Biochemist: A tyrosine on the strands of our target, a DUF4783 domain-containing protein, meets both CDR2 and CDR3 of the starting nanobody.

The target is: MKQILTLLVVFFAYTAYSQNTEALISGLKNGSAAAVAKHFEANIELTLGKNSSAYSKQQAEAVLRNYFTKNSVKGFELKHQGTSPEGSKYLVGTLQTANGNFNTYAYGKAANGMFLVRELRIEE

The starting binder is: QVQLQESGGGLVQAGGSLRLSCAASGNISSLFITGWYRQAPGKERELVASIIRRHYPIYADSVKGRFTISRDNAKNTVYLQMNSLKPEDTAVYYCAAPTSWTDGKPLVSPSAMKYWGQGTQVTVSS

What surrounds that tyrosine?

Structural biologist: Every structure and outcome here is computed, and none comes from an assay. Numbering each chain sequentially, without an antibody scheme, that is target Y90. Binder I52, Y56 and L107 lie against it, on a face that also offers aromatic H80, Y105 and Y107, acidic E45 and E119, and basic K79 and R121.

Biochemist: With the start as our reference, what does R53E+P106H do to the binder?

Structural biologist: It ranks worse. In CDR2, R53 pairs with target E119 but sits near the like charge of R121. Glutamate pairs with R121 instead and approaches target E123, apparently trading one repulsion for another. In CDR3, H106 loses proline's light touch on target H80. Binder Y56 also loses its hydrogen bond to the target's T83 backbone.

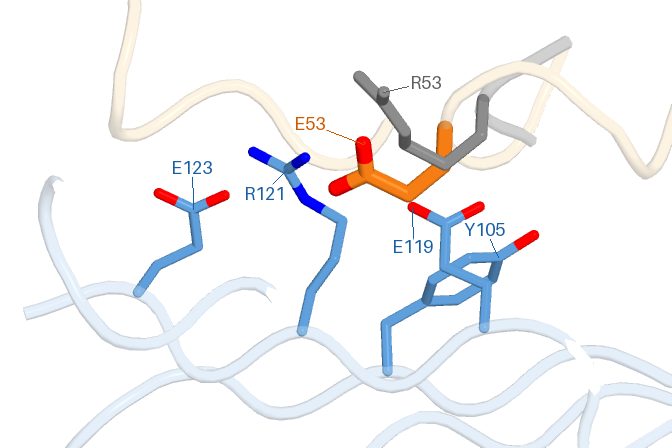
R53E, with the old side chain gray, the new one orange, and target Y105, E119, R121 and E123 blue. Throughout, dashed lines are the polar contacts of just the one model drawn; only those that persist from model to model count as bonds in the text.

Biochemist: And R54I+P106E?

Structural biologist: Predicted binding is weaker. Isoleucine cannot keep the salt bridge from CDR2's R54 to target E45, which may matter. The variant has no reliable placement, so its new contacts are unknown.

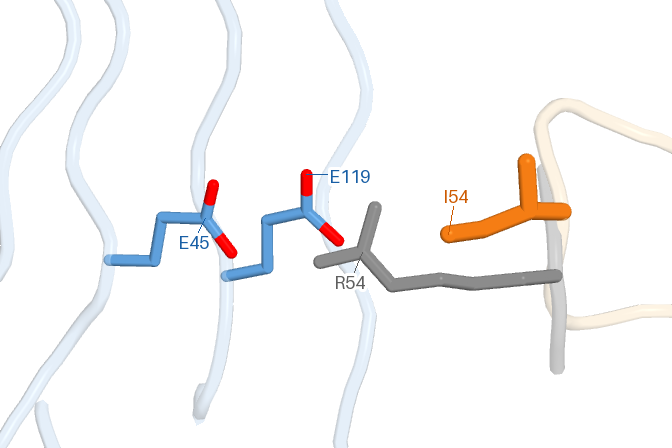
R54I with target E45 and E119.

Biochemist: How does F32A+S100R fare?

Structural biologist: Far worse, with no trustworthy pose. F32 in CDR1 only grazes target R121 and E123, and S100 in CDR3 grazes target N103. Losing a ring or adding a bulky cation might disturb the loops, but such faint contacts explain little.

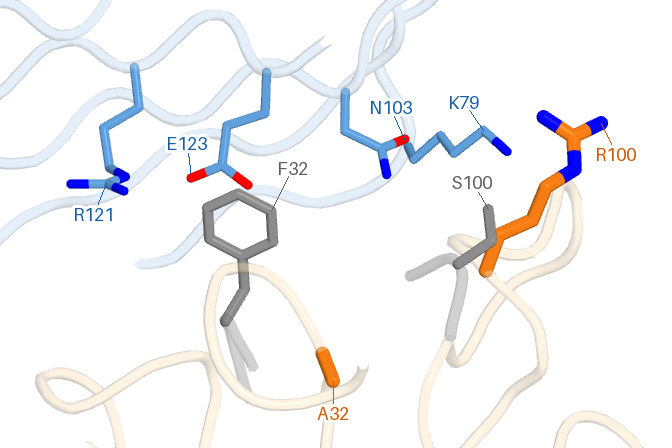
S100R and F32A with target K79, N103, R121 and E123.

Biochemist: What about P98T+P106S, both in CDR3?

Structural biologist: It ranks better and becomes the reference. Position 98 still makes no lasting contact, and 106 still brushes target H80. Elsewhere, binder D103 gains a salt bridge to target K79 and binder F32 reaches target V92, while binder T102 lets go. Removing the prolines may let the loop settle differently.

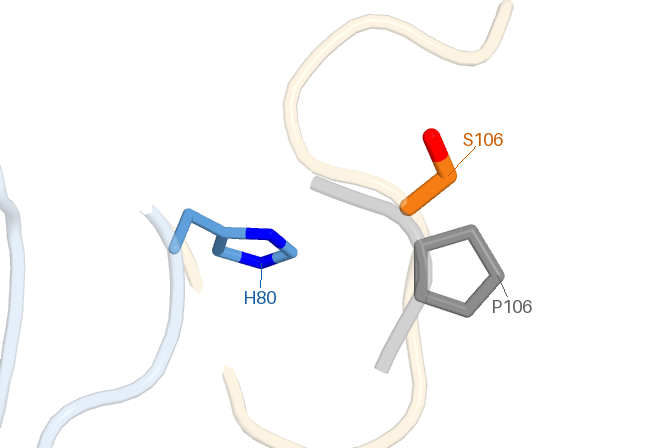
P106S beside target H80.

Biochemist: From there, T98P+T102S?

Structural biologist: Predicted binding is far weaker. The restored proline stays off the target, and S102 skims target K79 where threonine has no stable contact. Binder Y56 loses its packing against target S88, K89 and Y107, though it gains T83, suggesting an effect that spreads beyond CDR3.

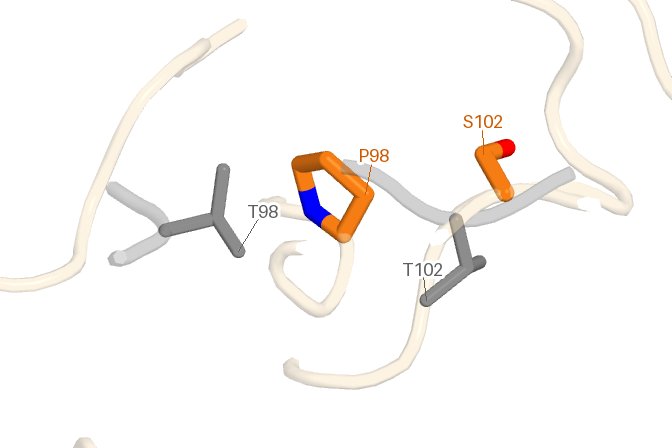
T102S and T98P in the binder.

Biochemist: What comes of F32L+S100E?

Structural biologist: It ranks far worse. F32 now rests on target V92 and Y105, whereas leucine only brushes N103, so the flat ring may fit this surface better. E100 loses serine's slight contact with target N103, and binder R53 switches from target E119 to E123. Either substitution could be responsible.

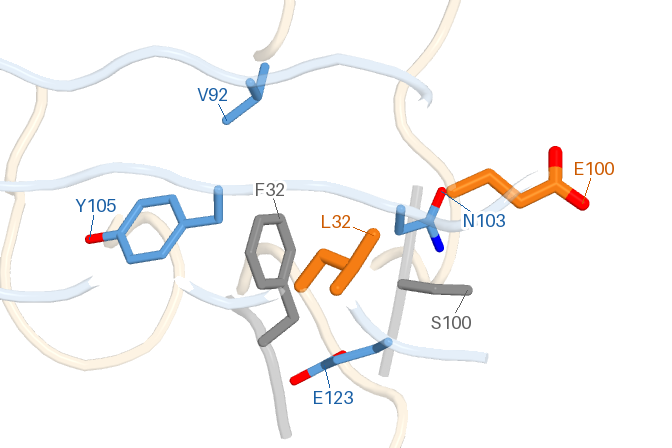
F32L and S100E with target V92, N103, Y105 and E123.

Biochemist: And R53G+T98P?

Structural biologist: That is predicted to diminish binding. Glycine gives up arginine's packing against target Y105 and R121 and its salt bridge to E119. P98 again makes no steady contact, but could contribute by constraining CDR3.

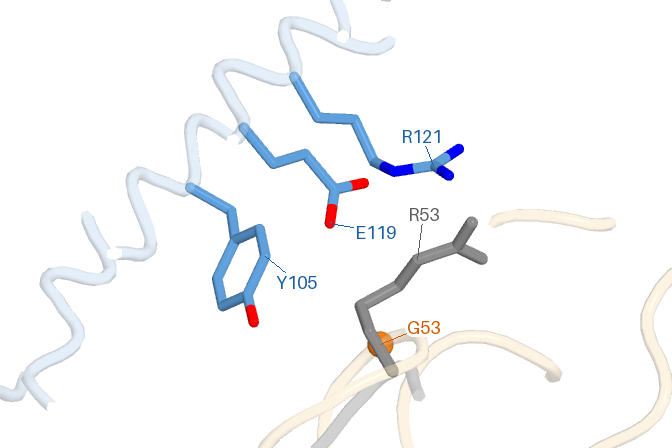
R53G with target Y105, E119 and R121.

Biochemist: Where does Y56E+L107M rank?

Structural biologist: Far worse, without a dependable pose. Y56 in CDR2 nestles among target G82, S88, K89, Y90 and Y107 and hydrogen-bonds to the T83 backbone. Glutamate probably cannot replace that broad ring. Methionine stays hydrophobic, but may fit target H80 and Y90 differently from CDR3's branched L107.

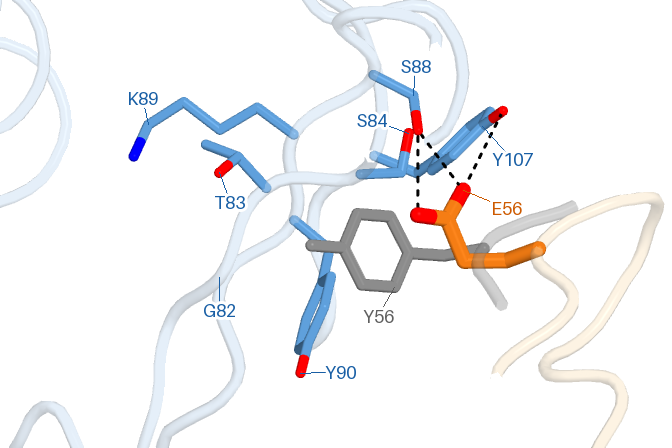
Y56E with target residues including G82, T83, S88, Y90 and Y107.

Biochemist: What happens with R54Y+L107Y?

Structural biologist: By the model, it is far less likely to bind. Y54 lacks the charge to pair with target E45, and Y107 may be too bulky for leucine's place against target H80 and Y90. With no convincing pose, both explanations are inferences.

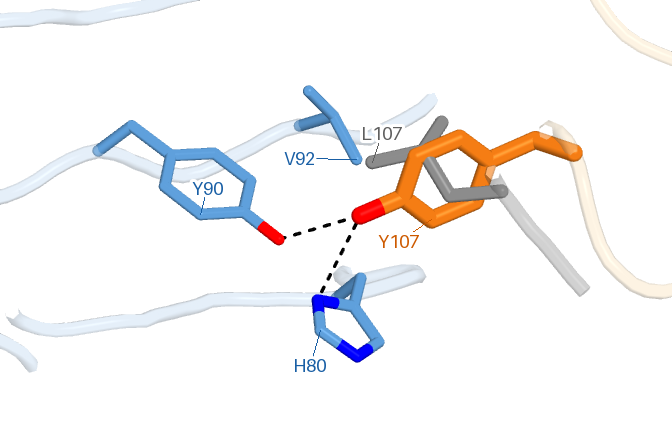
L107Y with target H80, Y90 and V92.

Biochemist: And R54N+L107N, at the same positions?

Structural biologist: It also ranks far worse. Neither asparagine holds onto the target, so the bridge to target E45 and leucine's packing against H80 and Y90 both disappear. A short, neutral amide seems ill suited to either job.

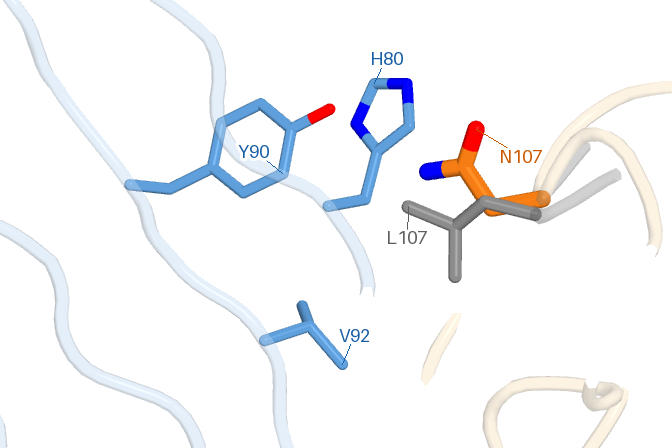
L107N with target H80, Y90 and V92.

Biochemist: How about R53G+Y56H?

Structural biologist: Expected binding is far weaker, and the binder cannot be placed with confidence. Glycine again removes the side chain lying against target Y105 and R121. Histidine is aromatic but shorter than tyrosine, and may not reach the target's T83 backbone.

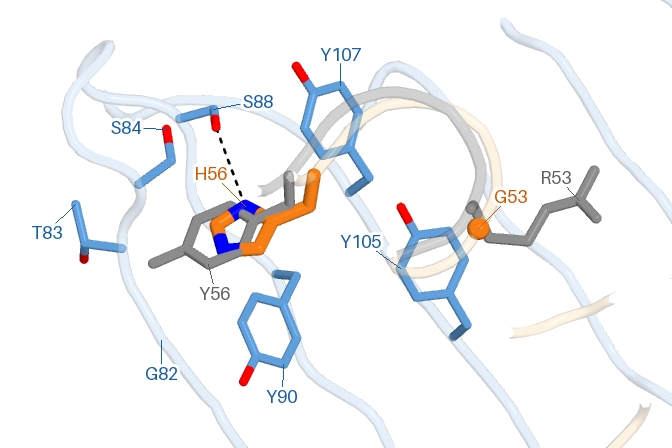
Y56H and R53G with target residues including T83, Y90, Y105 and Y107.

Biochemist: What does Y56D+L107D give?

Structural biologist: A far worse ranking and no credible pose. Both original side chains cover target Y90. Aspartates offer little nonpolar surface, and burying their charges there would probably be costly.

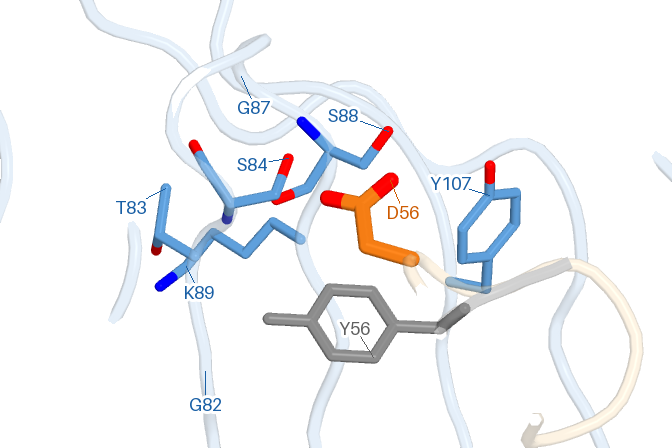
Y56D, overlaid on the reference pose, with target residues including G82, T83, S88, K89 and Y107.

Biochemist: And T34S+W101Y?

Structural biologist: Predicted binding is far stronger, making this the reference. W101 in CDR3 contacts target K79, V92, G93 and N103. Tyrosine keeps K79 and V92 and adds packing and a hydrogen bond with H80, so the smaller ring may suit this partly polar patch. Binder H55 gains hydrogen bonds to target Y105 and E119, while binder F32 leaves Y105 and R53 loses its bridge to E119. Position 34 in CDR1 makes no stable contact either way, but an indirect contribution remains possible.

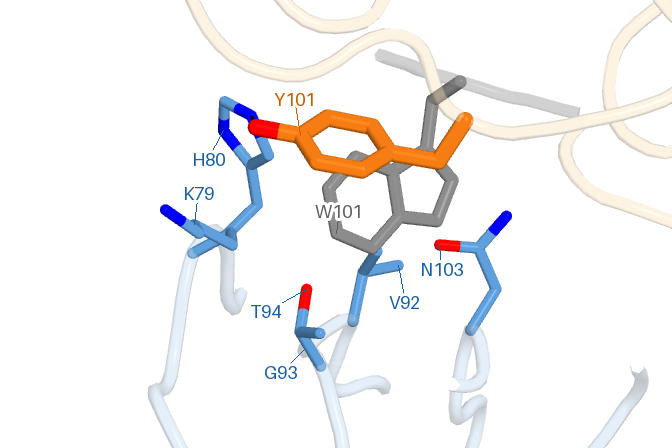
W101Y with target K79, H80, V92, G93, T94 and N103.

Biochemist: What is the effect of R53I+Y101I?

Structural biologist: It is predicted to diminish binding greatly, leaving the pose uncertain. Isoleucine's side chain cannot reproduce Y101's hydrogen bond to target H80, and at 53 it may lack the reach to cover target Y105 and R121.

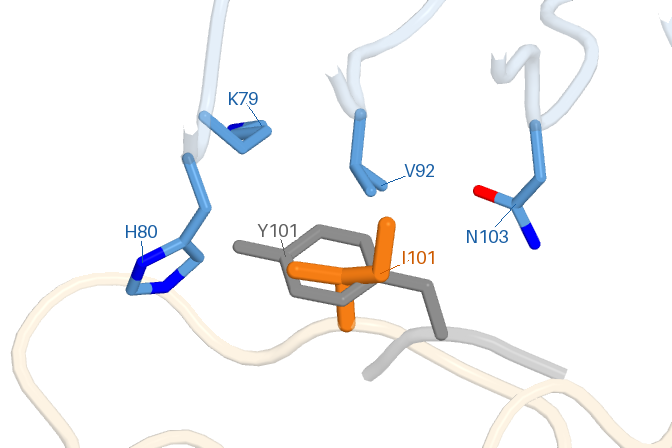
Y101I with target K79, H80, V92 and N103.

Biochemist: And L31F+I33L, in CDR1?

Structural biologist: It ranks better, and both substitutions are kept. Neither position steadily touches the target before or after. Binder D103 adds packing against target K79, but the contacts do not clearly explain the gain.

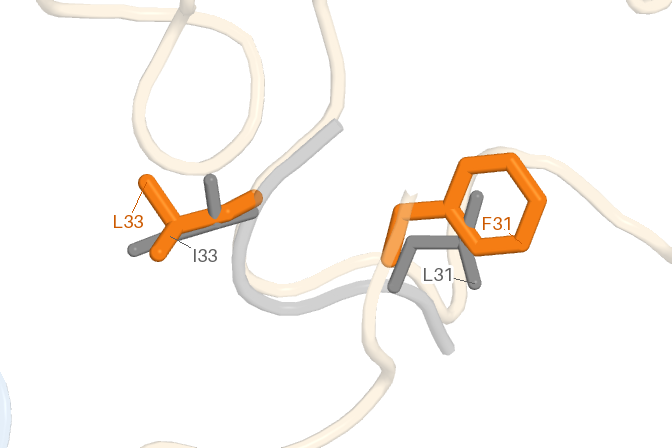
L31F and I33L in the binder.

Biochemist: Which design ranks best overall?

Structural biologist: That one, carrying L31F+I33L+T34S+P98T+W101Y+P106S. It ranks far better than the start, with a confidently predicted interface.

Its sequence is: QVQLQESGGGLVQAGGSLRLSCAASGNISSFFLSGWYRQAPGKERELVASIIRRHYPIYADSVKGRFTISRDNAKNTVYLQMNSLKPEDTAVYYCAATTSYTDGKSLVSPSAMKYWGQGTQVTVSS

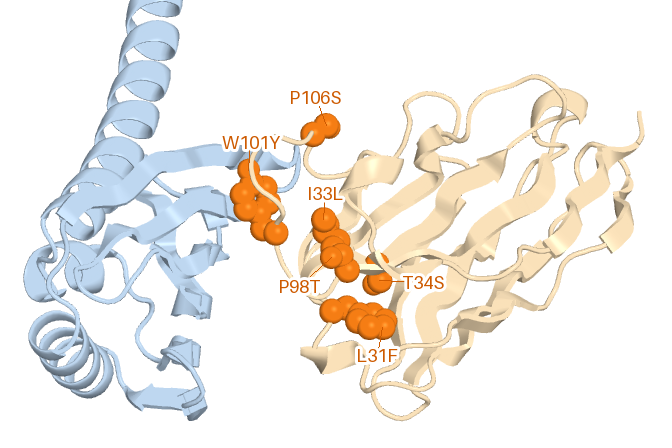
The final complex, with the target pale blue, the binder pale orange and side chains that differ from the start as orange spheres.

Biochemist: So what does this target want from a binder?

Structural biologist: The predictions favor aromatic and aliphatic packing across its strands, supported by matched charges. In CDR2, that means hydrophobic I52 against target Y90 and Y105, long R53 over target Y105 and R121, and positive R54 pairing with target E45 and E119. Binder H55 hydrogen-bonds to target Y105 and E119, while binder Y56 combines broad packing with hydrogen bonds to the target's T83 and S84 backbone.

In CDR3, they favor Y101 at target H80, acidic D103 at target K79, and L107 against target H80 and Y90. CDR1 contributes the F32 ring on target V92.

They disfavor variants that shrink binder F32 or Y56, replace R53 or R54, exchange L107, put isoleucine at 101, or restore proline at 98. Since substitutions come in pairs, each individual preference is an inference. Positions off the interface deserve attention too, as every predicted improvement includes a substitution at one.